A methionine at the end of a helix, with a tryptophan one turn away, marks the binding site on an ABM domain-containing protein from Corallococcus. Against this target lies a minibinder of 64 residues folded into three helices. Every structure here is predicted, and every judgment of binding is inferred from those structures rather than measured.

The target sequence is: MEQAARERITLVEVLERTAPFPVFTATVQAAVQRLESEGVSSLLSIQFHARPDDTEVGVVITFADSRQVMEHIRRISSWPEFKALLGVAKPVDVRVYGRLGEEAQAWLRTMNVVSKVFESPVAGFVR

The starting binder sequence is: SELKIAARIAIELLEDLKENQPDFYEEVIAKAEKTKKETEGLSKDEQLRKILRTIFYVSFFLID

That methionine is the target's M111, and the tryptophan is W107. The binder's third helix meets them through R53, F56 and F61, while its first helix runs past target residues A106, E103 and R74. Each variant is made from the best design so far, called the current lead, and is compared with it.

The first variant carries E2→R in the first helix, where the glutamate rests against the target's A106 and R109. It is predicted to associate less readily than the starting design, which stays the current lead. The arginine hydrogen-bonds to target Q105 but brings a positive charge close to R109, and the repulsion probably outweighs the new bond.

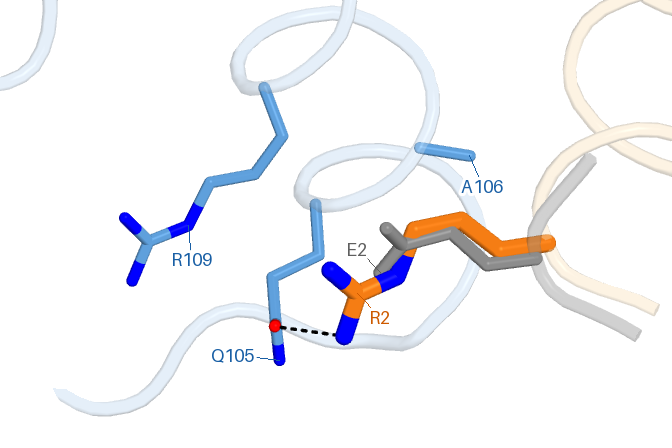
The E2→R edit is shown with the old side chain in gray, the new one in orange, and target residues Q105, A106 and R109 in blue. In every panel, a dashed line is a polar contact in that particular model; the description keeps to bonds found in a majority of the models.

Further along that helix, E12→D shortens a side chain that forms a salt bridge with the target's R74. Predicted affinity is similar, and the edit is not kept. Aspartate hardly reaches R74, which suggests that the bridge contributes little, as is common for ion pairs exposed to water.

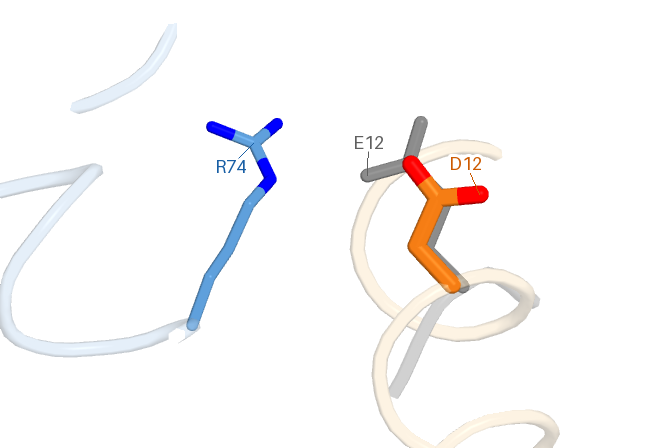
The E12→D edit is shown beside target R74.

In the third helix, Y57→L replaces a tyrosine lying against the target's P91. When it is introduced, the modelled complex is tighter, and the variant becomes the current lead. The leucine settles against target M111, as does the binder's L62, while binder I9 loses contact with W107. A branched aliphatic group may fit the flexible methionine better than the ring fits the proline.

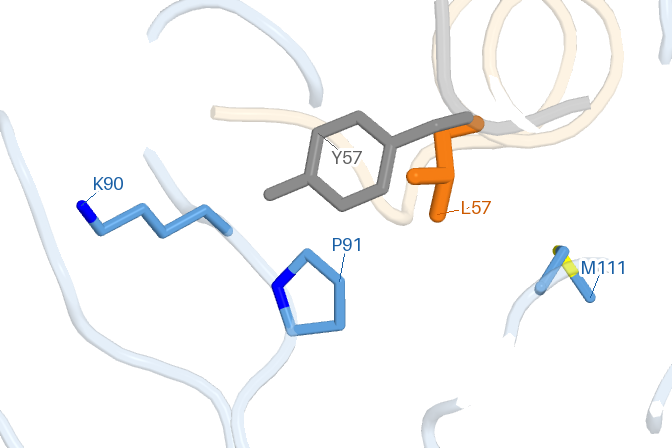
The Y57→L edit is shown with target K90, P91 and M111.

The edit L52→M alters a third-helix leucine that only grazes the target's T110. Predicted binding worsens, so leucine stays. Methionine makes no more of T110, and binder L62 moves from target M111 to I73 and I76. Position 52 may matter chiefly for how it supports the helix.

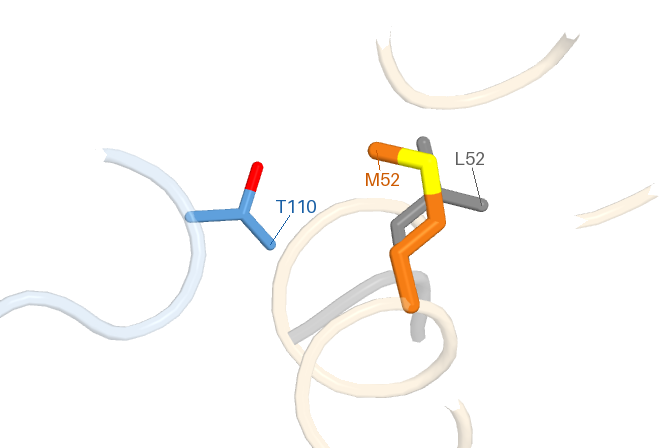
The L52→M edit is shown near target T110.

Next door, R53→Y removes an arginine that lies along the target's T110 and M111 and hydrogen-bonds to the M111 backbone. The model estimates that binding is greatly diminished, and the edit is dropped. The variant cannot be placed on the target with confidence, so its contacts are unknown. A rigid ring may be unable to follow the path of the slender arginine.

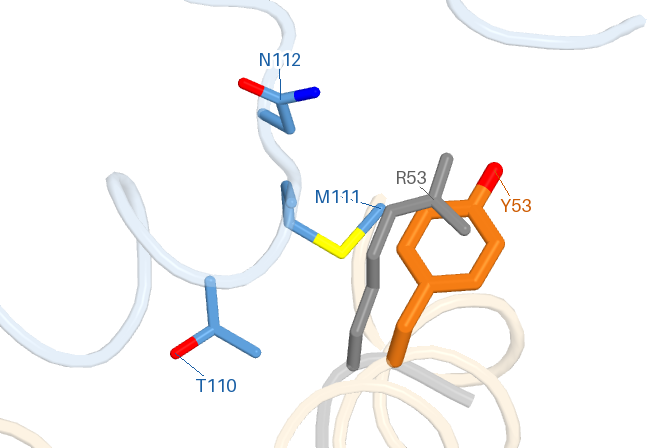
The R53→Y edit is shown with target T110, M111 and N112.

One variant combines E2→W and F61→W. In the current lead, E2 touches target A106 and forms a salt bridge with R109, while F61, in the third helix, sits among target L15, F82 and L85. With both edits, the complex is expected to form less readily, and neither is kept. W2 covers A106, R109 and T110 without the salt bridge, and W61 merely brushes target L86. Binder R49 gains a hydrogen bond to the target backbone, but R53 loses its own. Lost charge pairing or an oversized ring at position 61 could be responsible, and the two cannot be separated here.

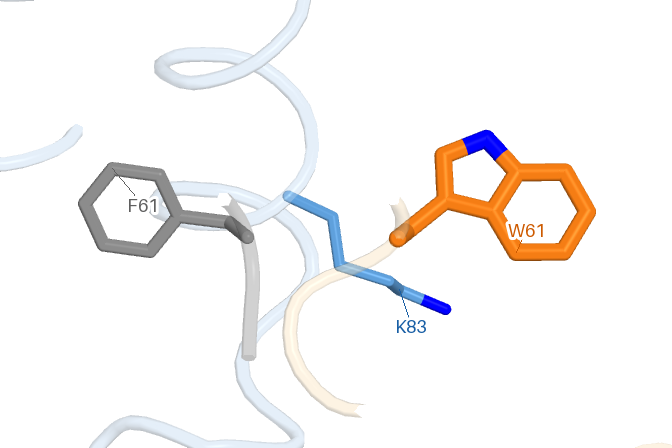
The F61→W edit is shown near target K83, with the old binder laid onto the new pose.

The edit S59→I enlarges a third-helix serine in faint contact with the target's S77. This variant is predicted to associate more readily and becomes the current lead. Isoleucine only skims target S77, F82 and L86, but the binder shifts. Its F60 now meets F82, F61 meets M111, and Q21 hydrogen-bonds to the backbone of target W79. Some contacts lapse, including the backbone bond from R53, so the benefit seems to come from reseating the interface as a whole.

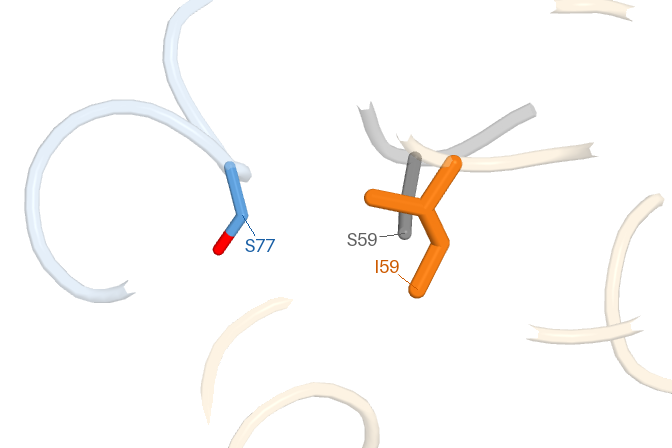
The S59→I edit is shown beside target S77.

With L52→P, the leucine at the fringe of target T110 changes again. Predicted affinity is far lower, and the current lead stands. No reliable arrangement of the complex emerges. Proline lacks the amide hydrogen that a helix uses, and it probably distorts the segment bearing R53 and F56. As with methionine, the result points to a structural role for L52.

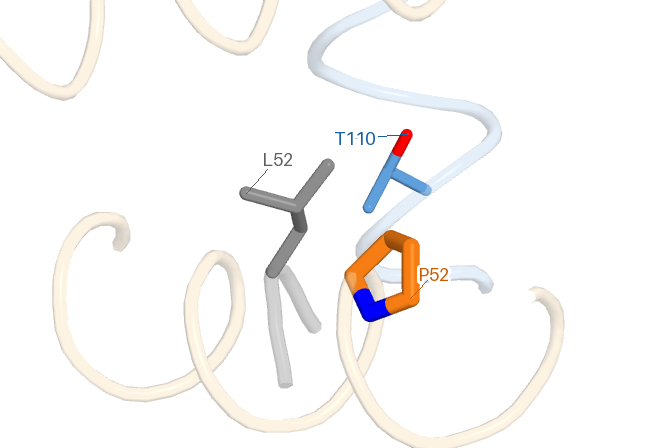
The L52→P edit is shown near target T110, with the variant laid onto the earlier design's pose.

In the loop after the third helix, L62→N replaces a leucine that now leans on the target's L86. With this edit the computed complex is tighter, and it is carried forward. Asparagine keeps the L86 contact, and neighbouring I63 comes to rest on target P91. Asparagine accepts backbone angles that leucine disfavors, which may let the tail lie more comfortably.

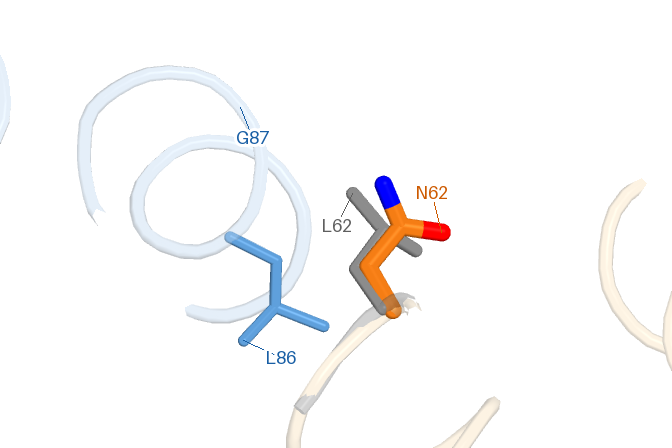
The L62→N edit is shown with target L86 and G87.

The edit I11→A trims a first-helix residue with no persistent target contact. Predicted binding holds, and the current lead keeps isoleucine. Alanine likewise stays clear of the target, consistent with a position outside the interface.

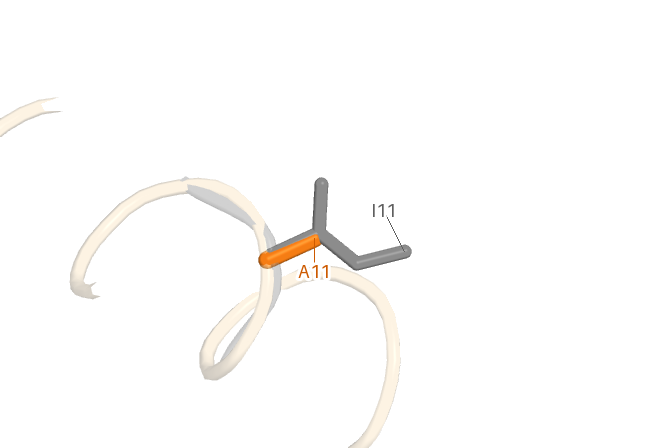
The I11→A edit is shown with no target residue close enough to draw.

Another variant pairs two loop edits, Q21→M and N62→G. Q21 touches target S78 and hydrogen-bonds to the backbones of S78 and W79, while N62 lies against L86. The model estimates that the pair boosts binding, and both edits enter the current lead. Methionine gives up the hydrogen bonds and stretches across target S78 and K83, while glycine scarcely meets L86. The added packing or a freer tail might explain the gain, but neither edit can be credited alone.

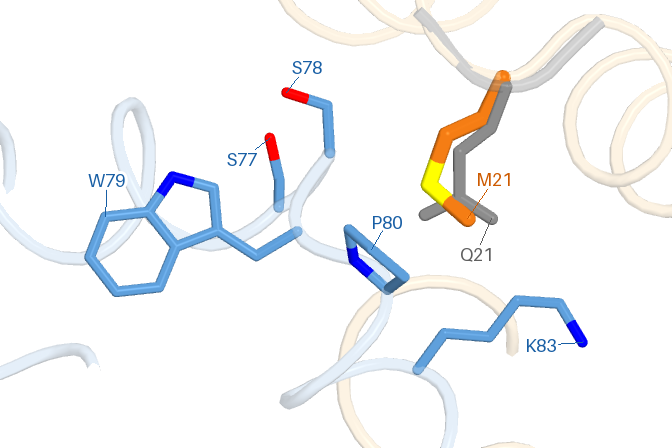
The Q21→M edit is shown with target S77, S78, W79, P80 and K83.

The edit M21→N then puts a short amide in place of the methionine spanning target S78 and K83. The complex is expected to form about as readily, so methionine remains. Asparagine touches S78 and hydrogen-bonds to its backbone, and binder E27 gains a salt bridge with K83. Polar and nonpolar contacts appear roughly interchangeable here.

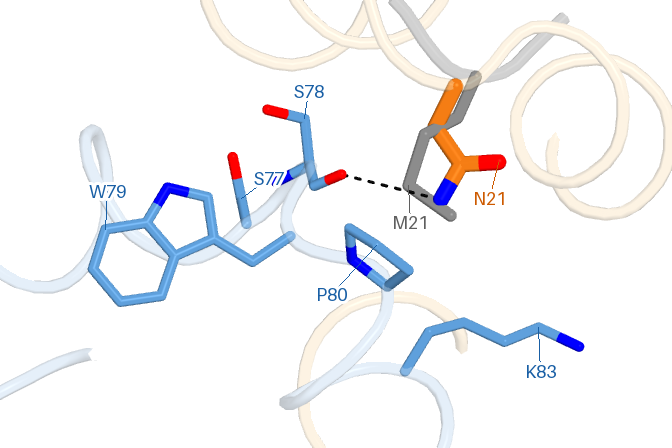
The M21→N edit is shown with target S77, S78, W79, P80 and K83.

In R53→W, tryptophan replaces the arginine that still lies over the target's T110 and M111. The variant is predicted to associate far less readily and is set aside. Yet tryptophan keeps both contacts and hydrogen-bonds to the M111 backbone, and binder F60 also reaches M111. The contacts do not explain the loss, although together with the tyrosine result it suggests that aromatic rings suit this position poorly.

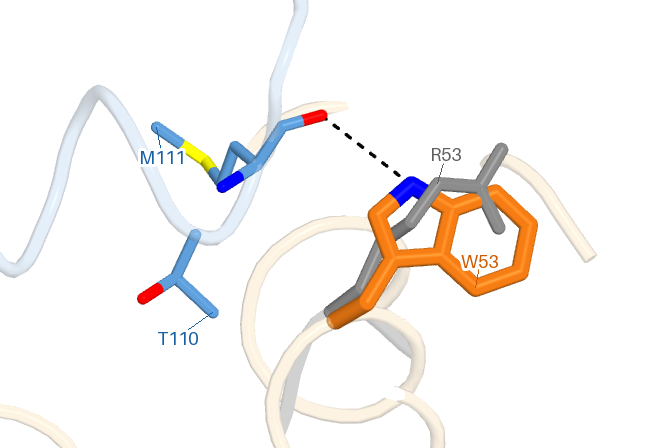
The R53→W edit is shown with target T110 and M111.

Late in the first helix, L17→P changes a leucine resting on the target's S78. Computed affinity is much lower, and leucine is retained. Proline makes no lasting target contact and probably also disturbs the helix leading into the loop that bears M21.

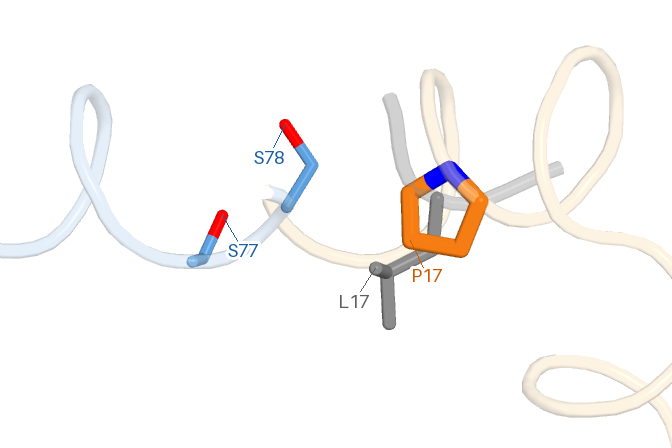
The L17→P edit is shown with target S77 and S78.

The edit A6→L enlarges a first-helix alanine just within reach of the target's A106 and T110. When it is introduced, the modelled complex is much weaker, so alanine stays. Leucine presses on both residues, but binder E2, I5 and R53 lose their packing against R109, A106 and M111, respectively. The larger group seems to wedge the partners apart.

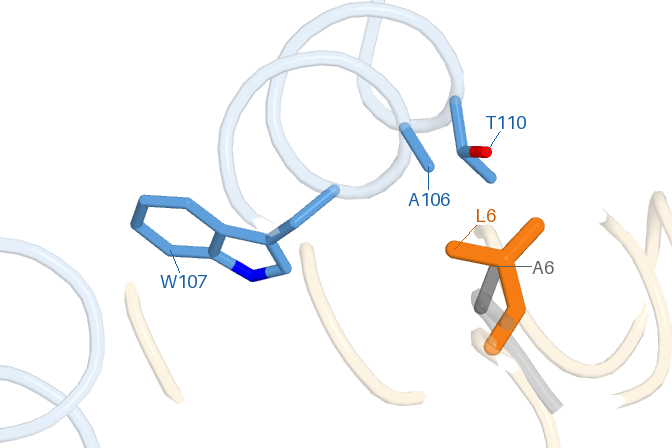
The A6→L edit is shown with target A106, W107 and T110.

In the second helix, F24→W expands a ring that lies against the target's K83. Predicted binding is about the same, and the edit is not adopted. Tryptophan touches the same lysine and finds no new partner, so its extra surface apparently goes unused.

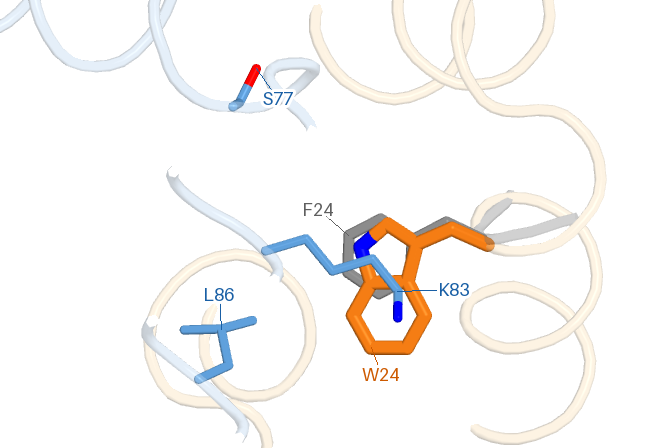
The F24→W edit is shown with target S77, K83 and L86.

The edit E12→P removes the first-helix glutamate that lies against target R74 and pairs with its charge. The model estimates little change in binding, and the current lead stands. Proline has no stable target contact, agreeing with the aspartate result that this salt bridge seems dispensable. The contacts do not reveal why the helix tolerates proline here.

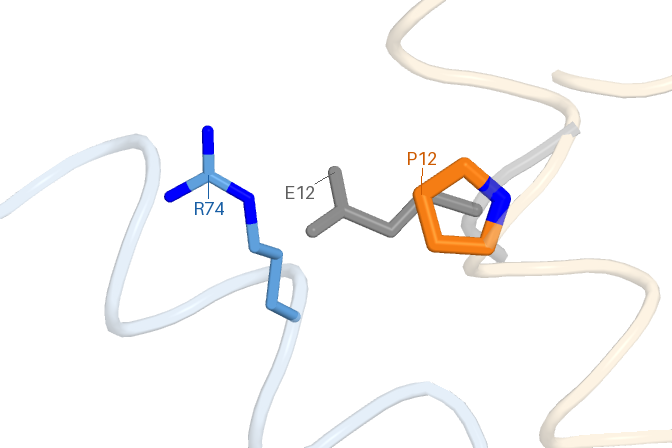
The E12→P edit is shown beside target R74.

The best design overall carries Q21→M, Y57→L, S59→I and L62→G, the last by way of asparagine. Its predicted binding is far better than that of the starting design, and its interface is modelled with confidence.

Its sequence is: SELKIAARIAIELLEDLKENMPDFYEEVIAKAEKTKKETEGLSKDEQLRKILRTIFLVIFFGID

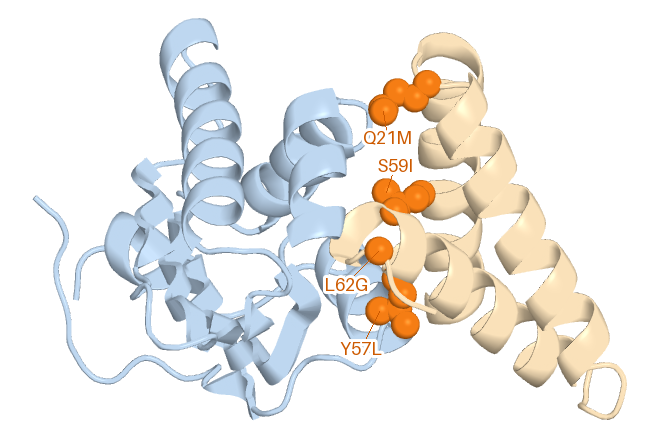
The whole final complex is shown with the target in pale blue, the binder in pale orange, and the side chains that differ from the start as orange spheres.

For this target, the predictions favor a largely hydrophobic third helix gathered around M111 and W107. Binder R53, F56, L57 and F61 all meet M111, while F60 lies against target I73, S77 and W107. Arginine is preferred to aromatic rings at position 53, leucine to tyrosine at 57, and isoleucine to serine at 59, with leucine best at the supporting position 52. Asparagine or glycine at 62 is compatible with I63 reaching target P91. On the first helix, the favored residues are an acid at position 2 opposite target R109, a small side chain at 6, and leucine at 17 against S78. Binder positions 11, 12, 21 and 24 tolerate the replacements tried. The predictions count against positive charge beside target R109, bulk at position 6, tryptophans at 2 and 61 together, and proline at 17 or 52.